Designing a nanobody against a Digenea dynein light chain

How does a binder grip a helical surface where acidic side chains lie among small hydrophobic and aromatic ones? Covering the nonpolar parts is favorable, but burying a carboxylate without a partner is costly. That is the problem at this site on a dynein light chain from Digenea. All structures and binding effects here are model predictions, and experiments might show otherwise.

Target: MDRSYGRALRSMNDRVNTCIVKCVDMSEEMQQEAIAVSTTALQEYNIEKDIAKYIKKEFDKQYGPPWHCIVGRNYGSYVTHEVNHFIYFYSGQTAILLFRSG

Starting nanobody: QVQLQESGGGSVQAGGSLKLSCAASGRTGTFLNIGWFRQAPGQDREFVATINILGSTEYADSVKGRFTISRDNAKNTGYLQMNSLKPEDTAVYYCAARVYRSRRPEDEFDYWGQGTQVTVSS

Numbering runs sequentially along each chain, without an antibody scheme. Substitutions are always in the binder, and each variant is built on and compared with the reference, the best design so far.

1. L32N+L54S+S56T alters CDR1 and CDR2. Binder Leu32 grazes target Gln32 and Ala36, Leu54 rests on target Glu28, Gln31 and Gln32, and Ser56 has no steady partner. How does the variant compare? It is predicted to bind worse, with no reliable pose. Trading both leucines for small polar residues may remove useful packing.

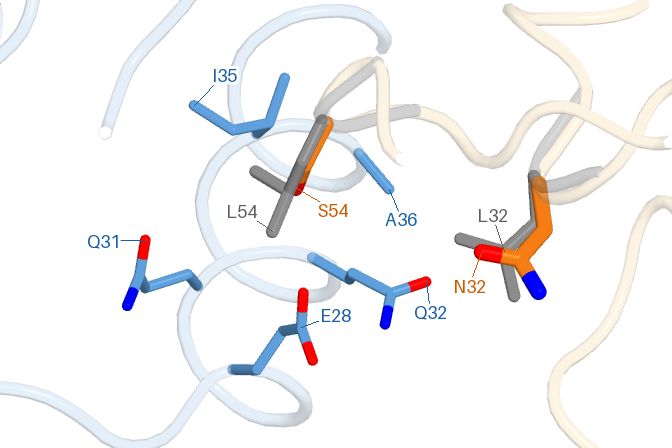
L54S and L32N laid onto the reference pose near target Glu28, Gln32 and Ala36, with old side chains gray, new ones orange and target residues blue. Each close-up shows one of several predicted models, with close polar atoms joined by dashes; a bond that most other predictions lack is treated as absent in the text.

2. Is N52R+I53L+G55N worth pursuing? In CDR2, Asn52 brushes target Glu28 and Gln32, Ile53 packs against target Gln32, Ile35 and Ala36, and Gly55 makes no lasting contact. No, predicted binding is worse, and the pose is uncertain. Added bulk or lost glycine flexibility could distort the loop.

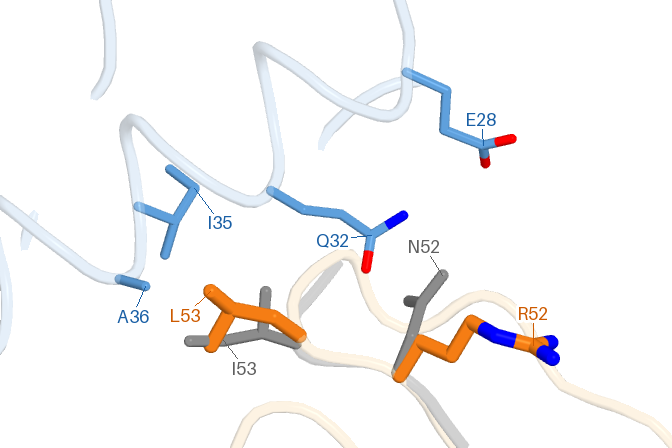
I53L and N52R laid onto the reference pose near target Gln32, Ile35 and Ala36.

3. Binder Gly29 has no steady contact. In CDR3, Tyr100 hydrogen-bonds to target Glu33 and covers Ala36 and Val37, while Arg101 pairs with target Glu58. Does binding survive G29R+Y100V+R101F intact? Yes, and it is predicted to improve greatly. In a shifted pose, Arg29 takes over the Glu58 salt bridge, Val100 retains the packing, and Phe101 meets target Glu33, Val37, Glu58, Phe59, Gln62 and Tyr63. Binder Thr30 gains a backbone hydrogen bond to target Thr40. Moving the charge plausibly frees position 101 to cover a hydrophobic patch, though no substitution is tested alone. This becomes the reference.

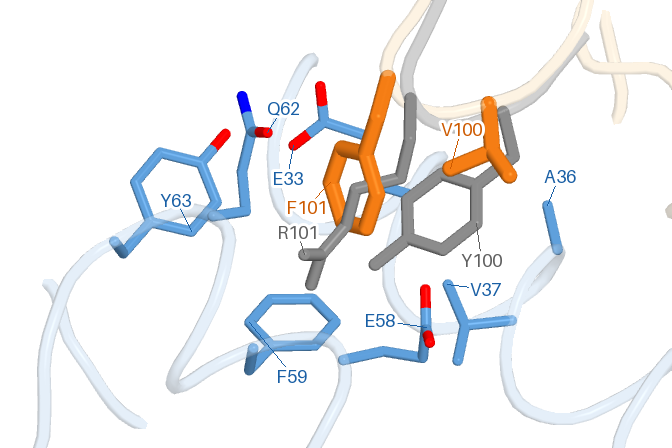
R101F and Y100V, with the old binder laid onto the new pose, near target Val37, Glu58 and Phe59.

4. Binder Leu32 now lies against target Gln32 and Glu33, and Ile53 against target Gln32, Ile35 and Ala36. How does L32H+I53L compare? Modelled binding is far worse, with no dependable pose. A polar ring or a differently branched chain may fit this helix poorly.

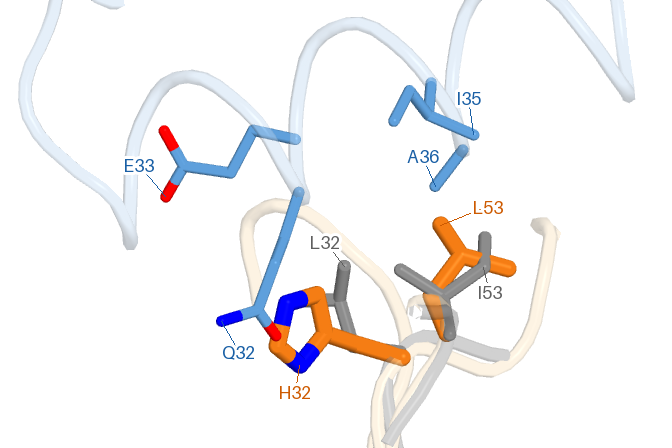
I53L and L32H laid onto the reference pose near target Gln32, Glu33 and Ile35.

5. Is R29N+T30G+F101K worth pursuing? Binder Arg29 pairs with target Glu58, Thr30 touches target Thr39 and hydrogen-bonds to Thr40, and Phe101 covers the patch around target Phe59. No, it is expected to bind far worse, and its placement is unresolved. Losing the arginine, hydroxyl and ring together probably removes too much.

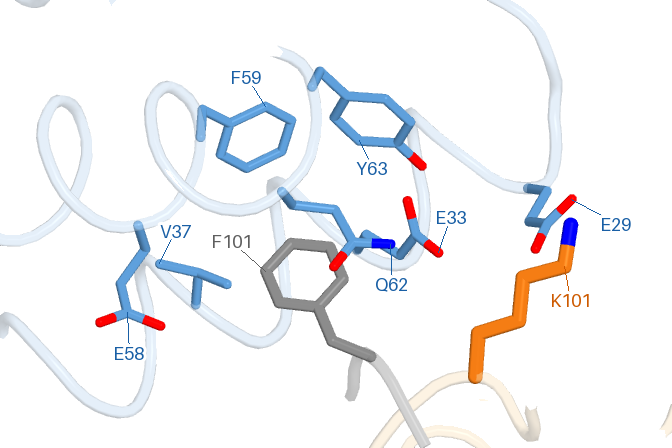
F101K laid onto the reference pose near target Glu33, Glu58 and Phe59.

6. Binder Leu32 and Asn52 both touch target Gln32, and Phe101 lies on target Val37 and Phe59. Does binding survive L32M+N52Y+F101N intact? No, it weakens sharply in the prediction, and no clear pose emerges. Asparagine seems a poor cover for the hydrophobic patch, though either companion substitution could contribute.

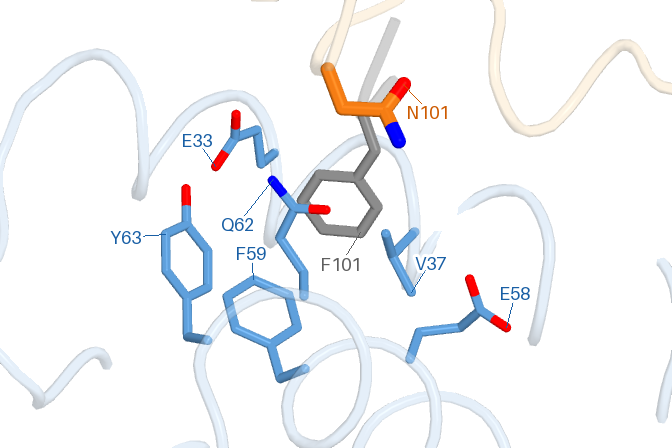
F101N laid onto the reference pose near target Val37, Phe59 and Tyr63.

7. Binder Leu32 contacts target Gln32 and Glu33, while Val99 in CDR3 has no steady partner. Following L32I+V99A, how does binding compare? It is predicted to be better. Ile32 keeps the same partners and Ala99 gains none, while Val100 loses target Val37 and Phe101 loses target Glu58 and Tyr63. The contacts do not explain the gain. Both substitutions carry forward into the new reference.

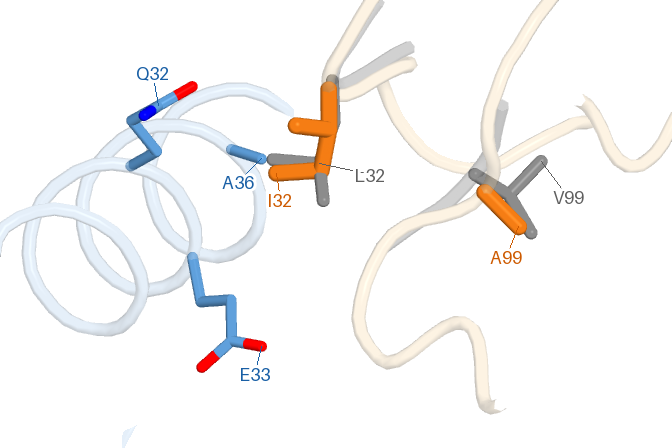
L32I and V99A near target Gln32, Glu33 and Ala36.

8. Is R29G+V100L+F101G worth pursuing? Binder Arg29 meets target Thr40 and Glu58, Val100 meets target Glu33 and Ala36, and Phe101 meets target Glu33, Val37, Phe59 and Gln62. No, computed binding is far worse. The binder docks differently: Gly29 hydrogen-bonds through its backbone to target Glu28 and Gln32, Leu100 skims target Val16, Cys19, Val21 and Ile35, and Gly101 holds nothing steadily. The lost salt bridge and ring likely anchored the reference pose.

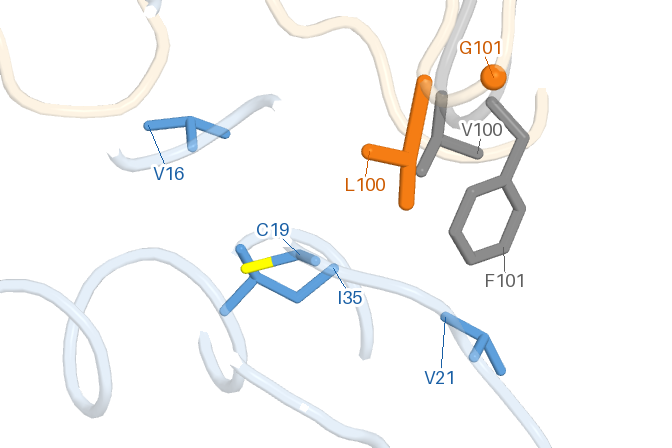
F101G and V100L, with the old binder laid onto the new pose, near target Val16, Cys19 and Val21.

9. Binder Ile32 rests on target Gln32 and Glu33, and Ile53 on target Gln32, Ile35 and Ala36. Does binding survive I32L+I53F intact? No, it is predicted to weaken. In a different pose, Leu32 adds target Glu29, while Phe53 covers target Ile35 and Ala36 and makes a backbone hydrogen bond to Gln32. The ring may force the repositioning, although I32L also undoes part of the last gain.

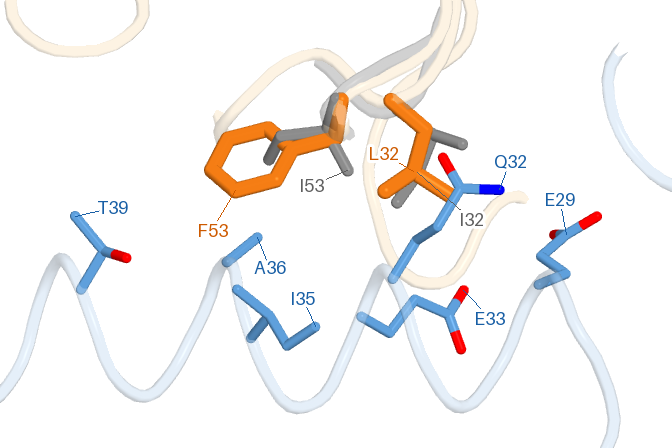
I53F and I32L, with the old binder laid onto the new pose, near target Gln32, Ile35 and Ala36.

10. Binder Asn52 touches target Gln32, Ile53 reaches target Ile35, and Val100 sits on target Glu33 and Ala36. How does N52Y+I53L+V100L compare? Predicted binding is far worse. Tyr52 only grazes Gln32, Leu53 loses Ile35, and Leu100 loses Ala36. The shifted pose gives binder Arg98 a salt bridge to target Glu29, but Thr30 loses its packing on target Thr39 and its backbone hydrogen bond to Thr40. The new side chains seem to pry CDR1 away.

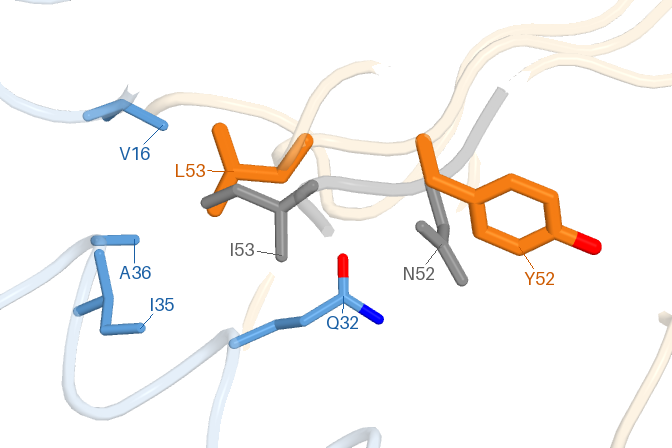
I53L and N52Y near target Gln32, Ile35 and Ala36.

11. Is V100P+F101G worth pursuing? These CDR3 residues cover target Glu33, Ala36, Val37, Phe59 and Gln62 between them. No, modelled binding is far worse. Pro100 scarcely reaches Glu33 and Ala36, Gly101 offers just a backbone hydrogen bond to Glu33, and binder Leu54 picks up target Glu28. These additions apparently cannot replace the hydrophobic packing.

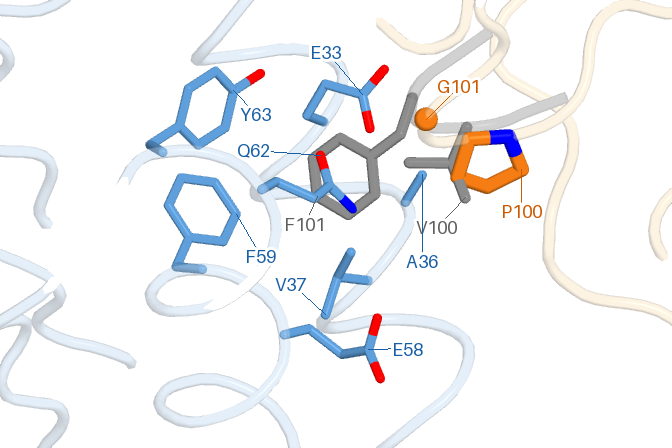
F101G and V100P near target Glu33, Val37 and Phe59.

12. Binder Ile53 and Leu54 share target Gln32, and Phe101 contacts target Val37 and Phe59. Does binding survive I53L+L54G+F101Y intact? No, it is expected to weaken greatly, without a trustworthy pose. Tyrosine keeps the ring, so its hydroxyl may be unwelcome, or the reshaped CDR2 may be responsible.

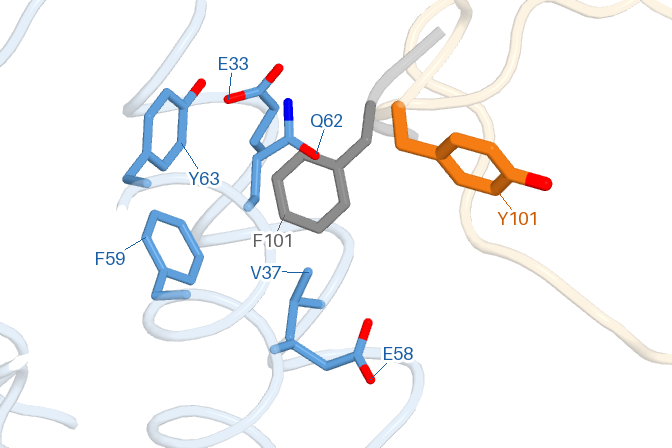
F101Y laid onto the reference pose near target Val37, Phe59 and Gln62.

13. Binder Asn52 lies against target Gln32, and Phe101 against the patch around target Phe59. How does N52K+F101L compare? It is predicted to bind far worse, with no settled pose. Leucine may be too small to replace the ring, or lysine may crowd the helix.

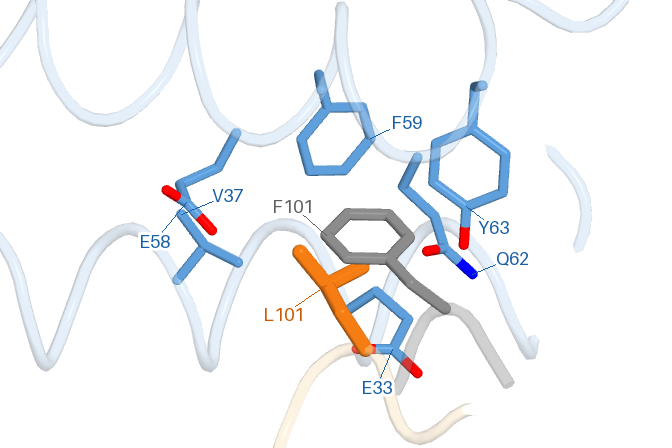
F101L near target Val37, Phe59 and Gln62.

14. Is I53L+V100E worth pursuing? Binder Ile53 packs against target Gln32, Ile35 and Ala36, and Val100 against target Glu33 and Ala36. No, computed binding is far worse, and the pose is undetermined. A carboxylate beside Glu33 would probably be repelled, but I53L also recurs only in losing variants.

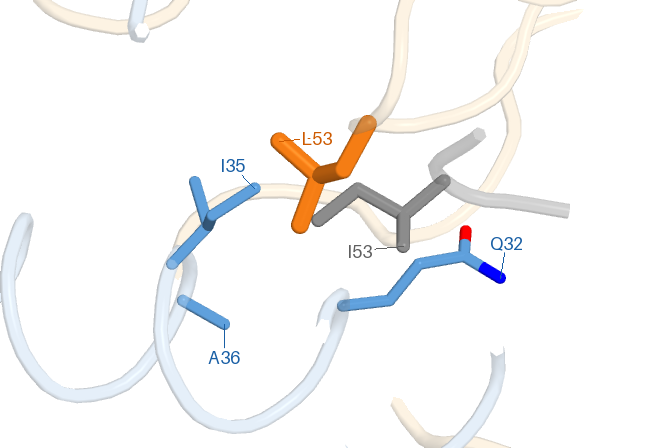
I53L near target Gln32, Ile35 and Ala36.

15. Binder Arg27 and Arg29 form salt bridges with target Glu44 and Glu58, respectively, and Leu54 touches target Gln32. Does binding survive R27D+R29P+L54F intact? No, the prediction is a steep decline, with no credible pose. Both charge pairs are given up, and Asp27 would likely repel Glu44.

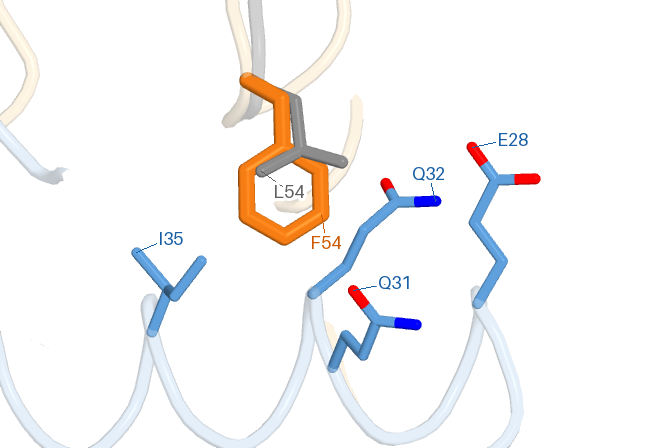
L54F laid onto the reference pose near target Glu28, Gln31 and Gln32.

16. Binder Ile53 and Val100 both contact target Ala36, and Phe101 covers target Val37 and Phe59. How does I53V+V100P+F101R compare? It is predicted to bind far worse. The pose shifts, Val53 keeps the isoleucine's partners, and Pro100 makes only faint contact. Arg101 pairs with target Glu58 but sits near the positive Lys61 and misses Val37 and Phe59. A salt bridge here seems a poor exchange for the ring, though proline may share the blame.

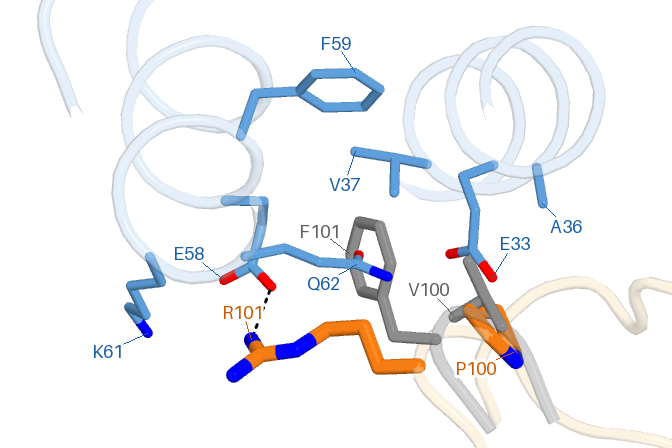
F101R and V100P near target Glu33, Glu58 and Lys61.

The best design overall is variant 7, carrying G29R+L32I+V99A+Y100V+R101F. It has a confidently modelled interface and is predicted to bind far better than the starting nanobody.

Final nanobody: QVQLQESGGGSVQAGGSLKLSCAASGRTRTFINIGWFRQAPGQDREFVATINILGSTEYADSVKGRFTISRDNAKNTGYLQMNSLKPEDTAVYYCAARAVFSRRPEDEFDYWGQGTQVTVSS

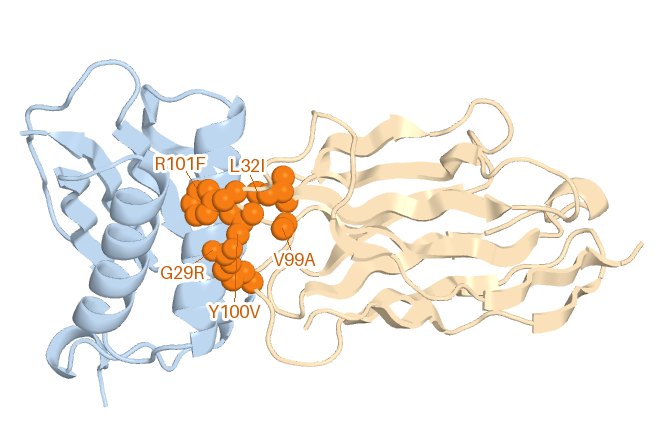
The final complex, with the target pale blue, the binder pale orange and the side chains that differ from the start as orange spheres.

What, then, does this target want? The predictions favor arginines at binder positions 27 and 29 to meet target Glu44 and Glu58, and threonine at 30 to hydrogen-bond with target Thr40. They favor compact, branched hydrophobic side chains, binder Ile32, Ile53 and Val100, along the target helix from Gln32 to Ala36, with binder Asn52 and Leu54 also on Gln32. At binder position 101 they favor phenylalanine over target Val37 and Phe59.

They disfavor acidic residues facing the target's glutamates, bulkier side chains at binder positions 52 and 53, leucine at 53, leucine or proline at 100, and loss of the phenylalanine at 101. Because every variant combines substitutions, each single preference remains an inference.